# Nanobody substitutions against a Paenibacillus ester cyclase

The target, an ester cyclase from an unclassified Paenibacillus: MQKEPMIGPSGYLSIIHMMRSGFSDIQWTVKELVAEGDLIAAHFVMKGTQDGEFLGFPPTSKKIEVKAMNFYRISNGQIIEEYGQPDMLGLLQQIGAIPKA

The starting nanobody, numbered sequentially rather than by an antibody scheme: QVQLVESGGGLVQAGGSLTLSCVASGRTDSIIAVGWFRQAPGKEREFVAAIIWSAGSTNYADSVKGRFTISRDDAKNTVYLQMNSLKPEETAVYYCAAVPDYYRGGSGSFWEYWGQGTQVTVSS

All structures and binding effects here are computed predictions, not laboratory measurements.

## Ala55Leu and Arg104His

How would you characterise binding after the nanobody substitutions Ala55Leu and Arg104His?

Predicted binding is impaired, so the starting design remains the incumbent. Originally, Ala55 in CDR2 rests against target Ile98, and Arg104 in CDR3 against target Tyr83. The variant cannot be placed reliably, leaving the cause unclear.

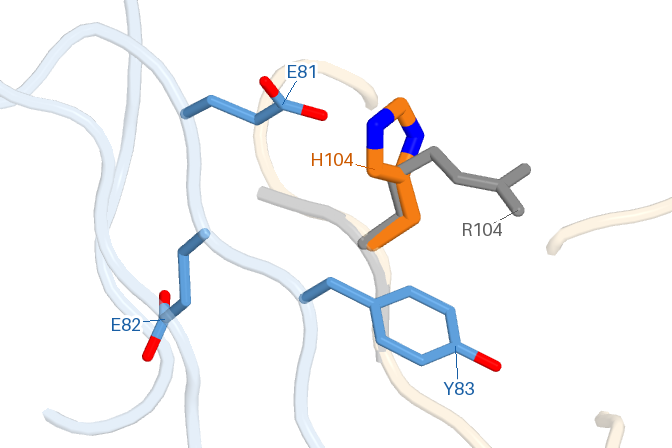
Arg104His, with the old side chain gray, the new orange, and target Glu81, Glu82 and Tyr83 blue. Dashes in these pictures mark polar contacts in a single prediction; the discussion ignores those that don't recur across predictions.

## Tyr103Gly and Gly106Glu

Can I order Tyr103Gly with Gly106Glu without worrying about binding?

No, predicted binding drops sharply. In CDR3, Tyr103 contacts target Ser14, Ile15, Met18 and Glu82 and hydrogen-bonds to the Leu13 and Gly84 backbones. Glycine removes that ring, while glutamate adds bulk and charge where Gly106 grazes target Tyr12 and Leu13. Either could hurt.

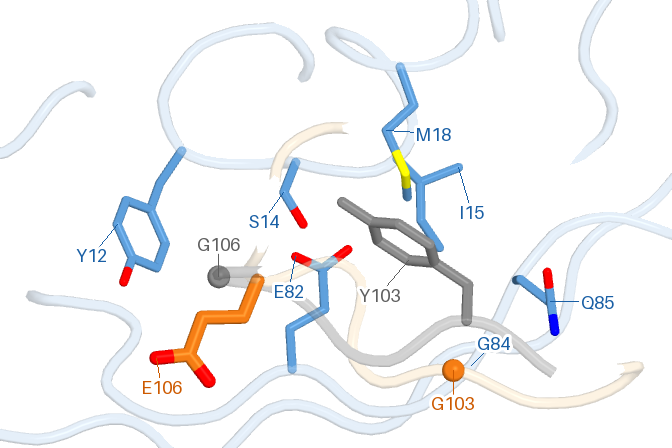
Tyr103Gly and Gly106Glu beside target Tyr12, Ile15, Met18 and Glu82.

## Ser54Glu and Tyr102Val

Is the design with Ser54Glu and Tyr102Val better, worse or equivalent?

About equivalent in the prediction, so the incumbent stays. CDR2 position 54 loses a faint contact with target Leu89, and CDR3 position 102 trades target Tyr83 for Gln85. Binder Tyr103 also loses target Leu13, Ser14 and Glu82, so contacts do not explain the tie.

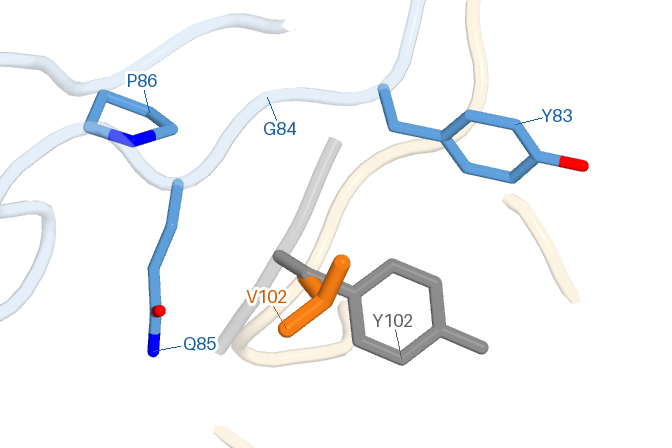
Tyr102Val beside target Tyr83 and Gln85.

## Tyr103Trp and Ser109Phe

Could you assess whether Tyr103Trp with Ser109Phe makes a better or worse binder?

A far worse predicted binder, with no dependable placement. Tryptophan may overfill the site of Tyr103, or phenylalanine may crowd target Met18, which CDR3 Ser109 only brushes.

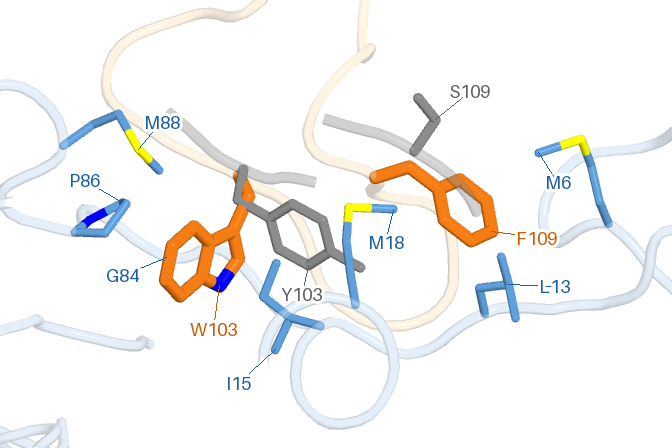
Tyr103Trp and Ser109Phe near target Ile15, Met18 and Pro86.

## Asn59Asp and Tyr103His

What's the binding verdict on Asn59Asp with Tyr103His?

Unfavorable: much weaker modelled binding. CDR2 Asn59 hydrogen-bonds to the target's Gly56 backbone and touches its Phe57. Aspartate lacks asparagine's donor group, and histidine offers target Ile15 and Met18 a smaller, more polar ring. Both are plausible costs.

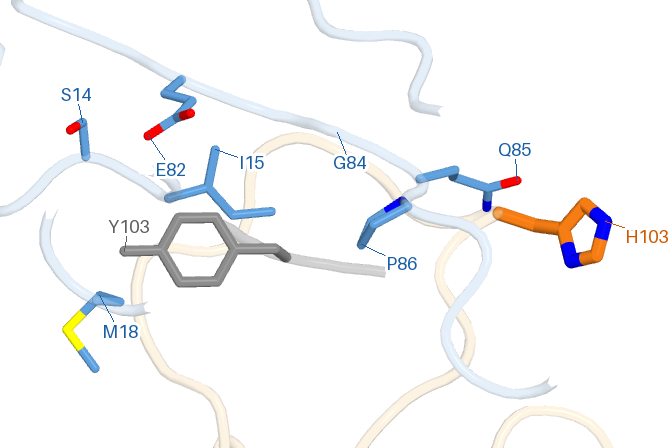
Tyr103His laid onto the earlier pose, near target Ile15, Met18 and Glu82.

## Ser57Val and Tyr103Asn

How would you characterise Ser57Val with Tyr103Asn?

Predicted binding is severely impaired. CDR2 Ser57 hydrogen-bonds to the target's Ala97 backbone, which a valine side chain cannot do. Asparagine gives up the broad packing surface of Tyr103. Their effects cannot be separated.

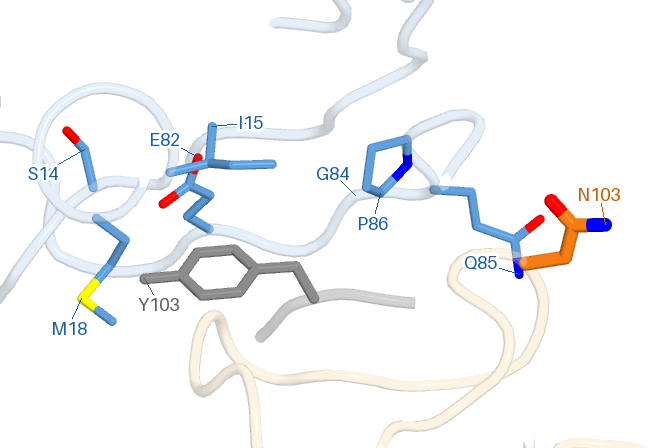
Tyr103Asn laid onto the earlier pose, near target Ser14, Ile15 and Met18.

## Ala33Leu

Can I order Ala33Leu without losing binding?

Yes, predicted binding improves greatly, and this becomes the incumbent. CDR1 Ala33 has no consistent partner, whereas leucine reaches target Leu55 and Phe57. Binder Ile52 also gains target Ala97. The longer side chain probably fills a gap and buries hydrophobic surface.

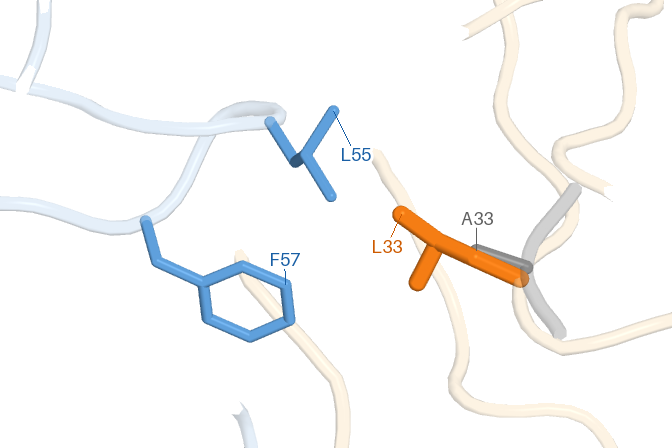
Ala33Leu beside target Leu55 and Phe57.

## Tyr102Leu

Is Tyr102Leu better, worse or equivalent?

Far worse in predicted binding, with no trustworthy pose. Tyr102 lies against target Tyr83, and branched leucine may be a poor replacement for a flat ring against this aromatic partner.

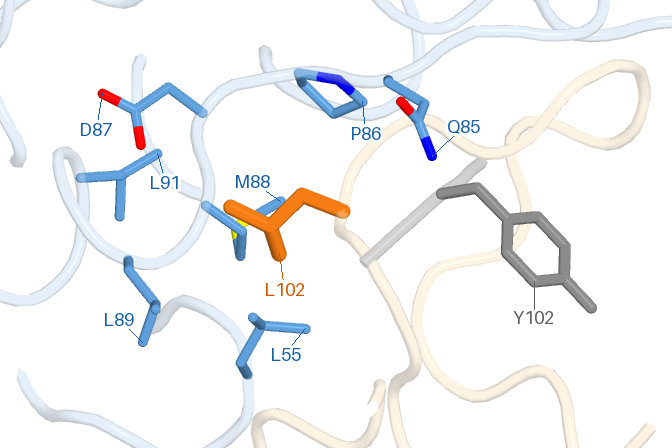
Tyr102Leu laid onto the earlier pose, near target Gln85, Pro86 and Met88.

## Ser57Lys and Trp111Tyr

Do Ser57Lys and Trp111Tyr make a better or worse binder?

A much worse one, as modelled. Lys57 touches target Ala97, but its hydrogen bond moves from that backbone to target Gly96. In CDR3, Tyr111 only skims target Leu55, where tryptophan sits firmly. Reduced hydrophobic cover may contribute, as may the lysine.

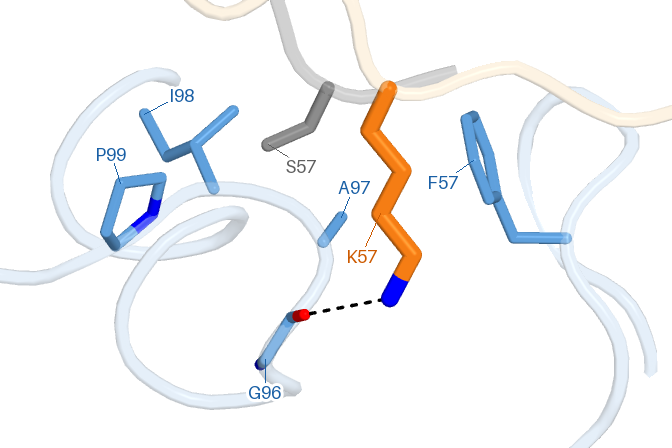
Ser57Lys beside target Gly96 and Ala97.

## Asn59Ser and Arg104Tyr

What's the verdict on Asn59Ser with Arg104Tyr?

Favorable: stronger predicted binding, and both join the incumbent. Ser59 preserves the hydrogen bond to target Gly56 and the contact with Phe57. Arg104 by now only grazes target Glu82 and Tyr83, whereas Tyr104 settles against target Glu81. That contact may help, though neither substitution is isolated.

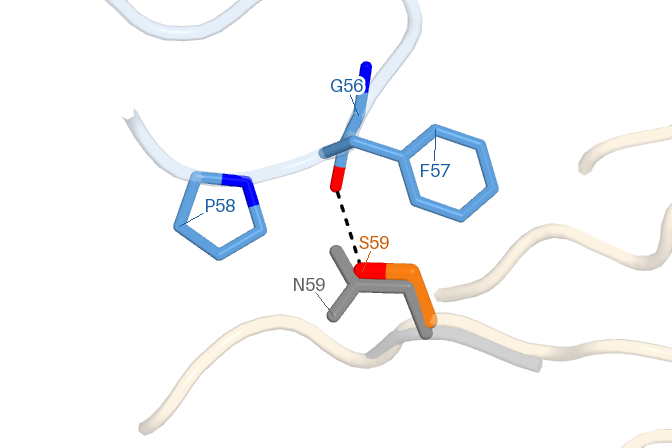
Asn59Ser beside target Gly56, Phe57 and Pro58.

## Ser54Val

How would you characterise Ser54Val?

Computed binding is severely impaired. Ser54 scarcely reaches target Leu89 and the variant has no reliable pose, so contacts do not explain the loss. Since glutamate is tolerated in an earlier pair, valine's branching near the backbone may disturb CDR2.

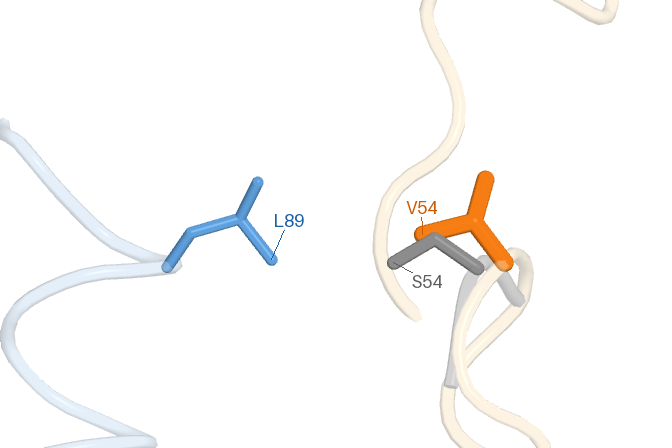
Ser54Val laid onto the earlier pose, near target Leu89.

## Val99Phe and Phe110Ile

Can I order Val99Phe with Phe110Ile without risking binding?

No, a large drop is expected. CDR3 Phe110 nestles among target Ile15, Met18, Met19, Phe54, Leu55 and Met88. Isoleucine may underfill this hydrophobic pocket, while phenylalanine may crowd the spot where CDR3 Val99 brushes target Leu55.

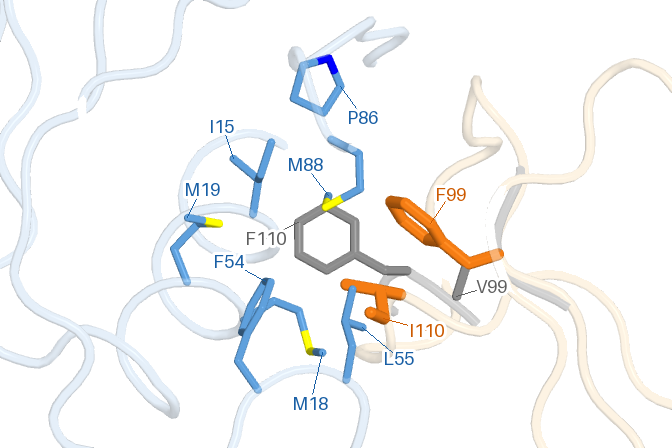
Phe110Ile and Val99Phe laid onto the earlier pose, near target Met18, Phe54 and Leu55.

## Ile52Arg and Thr58Ile

Is Ile52Arg with Thr58Ile better, worse or equivalent?

A far worse predicted binder. In CDR2, Ile52 meets target Phe57, Leu92, Ala97 and Ile98, while Thr58 only grazes that phenylalanine. Burying arginine's charge among nonpolar groups is probably costly, although Thr58Ile may contribute.

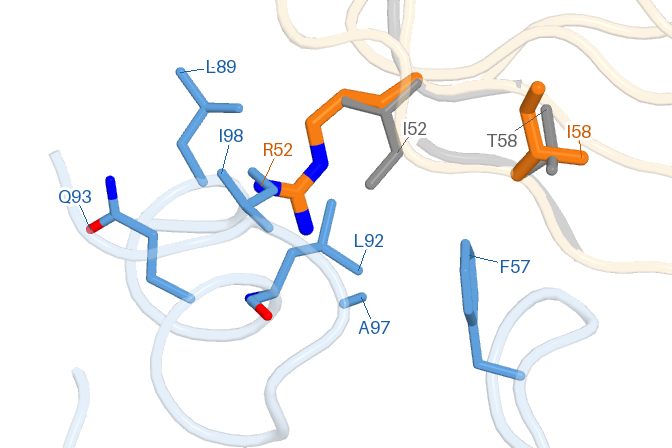
Ile52Arg and Thr58Ile laid onto the earlier pose, near target Phe57, Leu92 and Ile98.

## Tyr102Val

Could you assess whether Tyr102Val alone makes a better or worse binder?

A worse one, by prediction. Valine again swaps target Tyr83 for Gln85, and binder Tyr104 loses target Glu81. The earlier tie includes Ser54Glu and precedes Leu33, Ser59 and Tyr104, so context may set valine's cost.

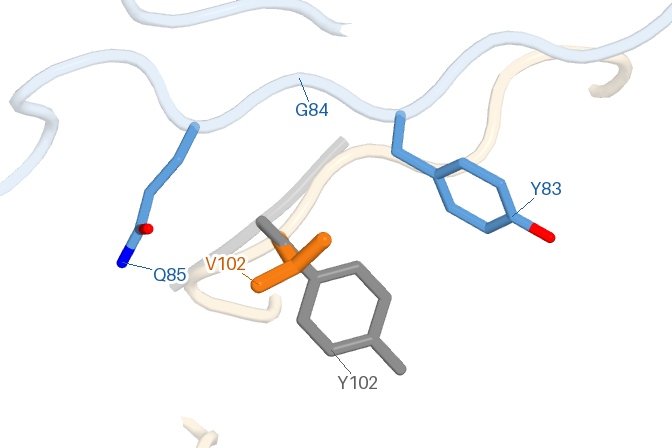
Tyr102Val beside target Tyr83, Gly84 and Gln85.

## Tyr103Phe and Phe110Ile

What's the verdict on Tyr103Phe with Phe110Ile?

Unfavorable: far weaker computed binding. Position 103, here against target Ser14, Ile15 and Glu82, loses only its hydroxyl, while position 110 again loses its pocket-filling ring. This pairing cannot show whether the hydroxyl matters.

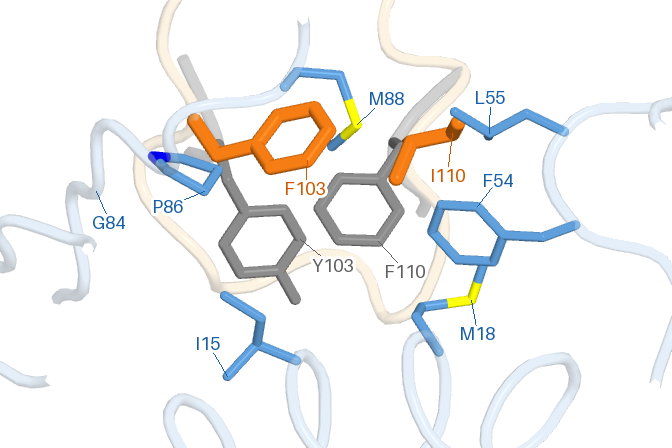
Tyr103Phe and Phe110Ile laid onto the earlier pose, near target Ile15, Met18 and Phe54.

## Ser57Asn and Phe110Trp

How would you characterise Ser57Asn with Phe110Trp?

Predicted binding improves, and both enter the incumbent. Asn57 keeps the hydrogen bond to the target's Ala97 backbone and adds packing there. Trp110 meets the same pocket residues as phenylalanine, perhaps filling the space more completely. Either could supply the gain.

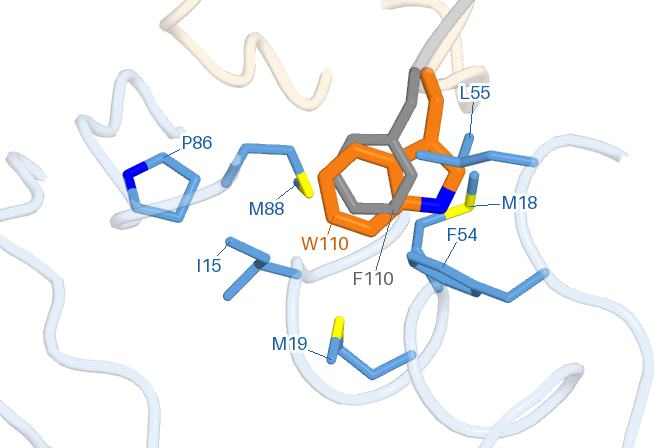
Phe110Trp among target Ile15, Met18, Met19, Phe54, Leu55 and Met88.

## Tyr102Phe

Can I order Tyr102Phe without losing binding?

Yes, binding is expected to hold about steady, though the incumbent keeps tyrosine. Both rings lie against target Tyr83, suggesting that the hydroxyl adds little.

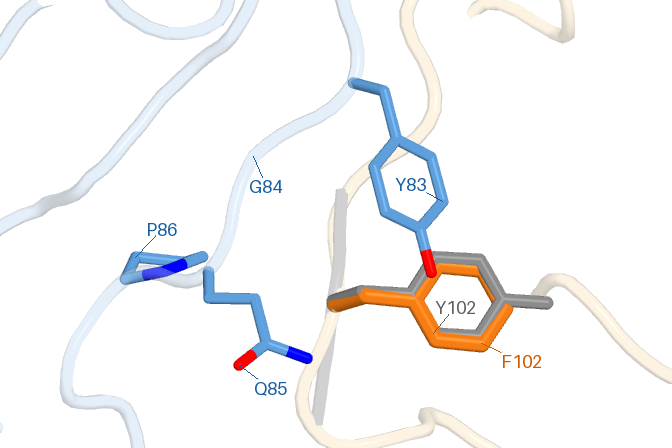
Tyr102Phe beside target Tyr83 and Gln85.

## Ala50Ser and Tyr103Lys

Is Ala50Ser with Tyr103Lys better, worse or equivalent?

Far worse in modelled binding, with no dependable pose. Lysine puts a flexible, charged chain where the ring meets target Ile15, Met18 and Pro86. Serine adds polarity where CDR2 Ala50 skims target Leu55. Both may suit these nonpolar neighbors poorly.

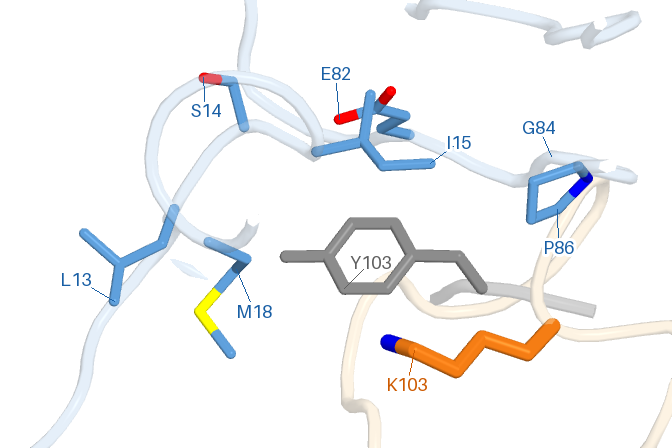
Tyr103Lys laid onto the earlier pose, near target Ile15, Met18 and Pro86.

## What this target wants

The best design carries Ala33Leu, Ser57Asn, Asn59Ser, Arg104Tyr and Phe110Trp. It is predicted to bind far better than the start, through a confidently modelled interface.

Its sequence: QVQLVESGGGLVQAGGSLTLSCVASGRTDSIILVGWFRQAPGKEREFVAAIIWSAGNTSYADSVKGRFTISRDDAKNTVYLQMNSLKPEETAVYYCAAVPDYYYGGSGSWWEYWGQGTQVTVSS

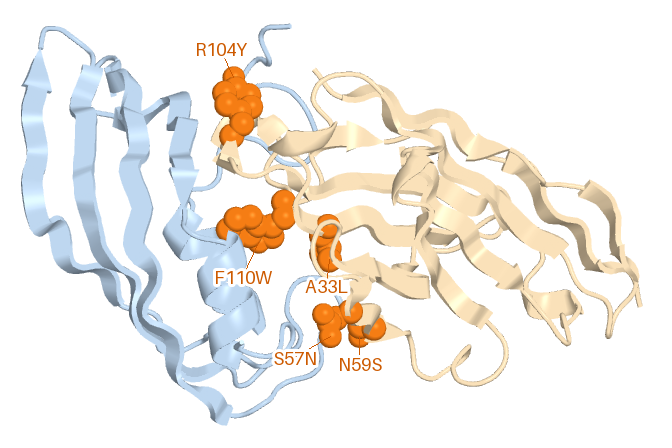
The final complex, with the target pale blue, the binder pale orange and the substituted side chains as orange spheres.

The predictions favor aromatic residues in CDR3. Binder position 102 takes tyrosine or phenylalanine against target Tyr83. Tyr103 packs beside target Ile15 and Met18, and it and binder Gly105 pair their backbones with target Gly84 and Glu82. Tyr104 ends up hydrogen-bonded to target Glu81, while tryptophan or phenylalanine at 110 fills the hydrophobic pocket.

They also favor hydrophobic cover over target Leu55 and Phe57 from binder Leu33, Ile52 and Trp111, with Leu33 the only gain isolated to one substitution. Neutral serine or asparagine at binder positions 57 and 59 suits the target's loop backbones.

The predictions argue against valine at binder position 54 and leucine or valine at 102. On the less certain evidence of paired substitutions, they also disfavor replacing Tyr103, shrinking 110 or 111, and placing charge at 52, 57 or 59.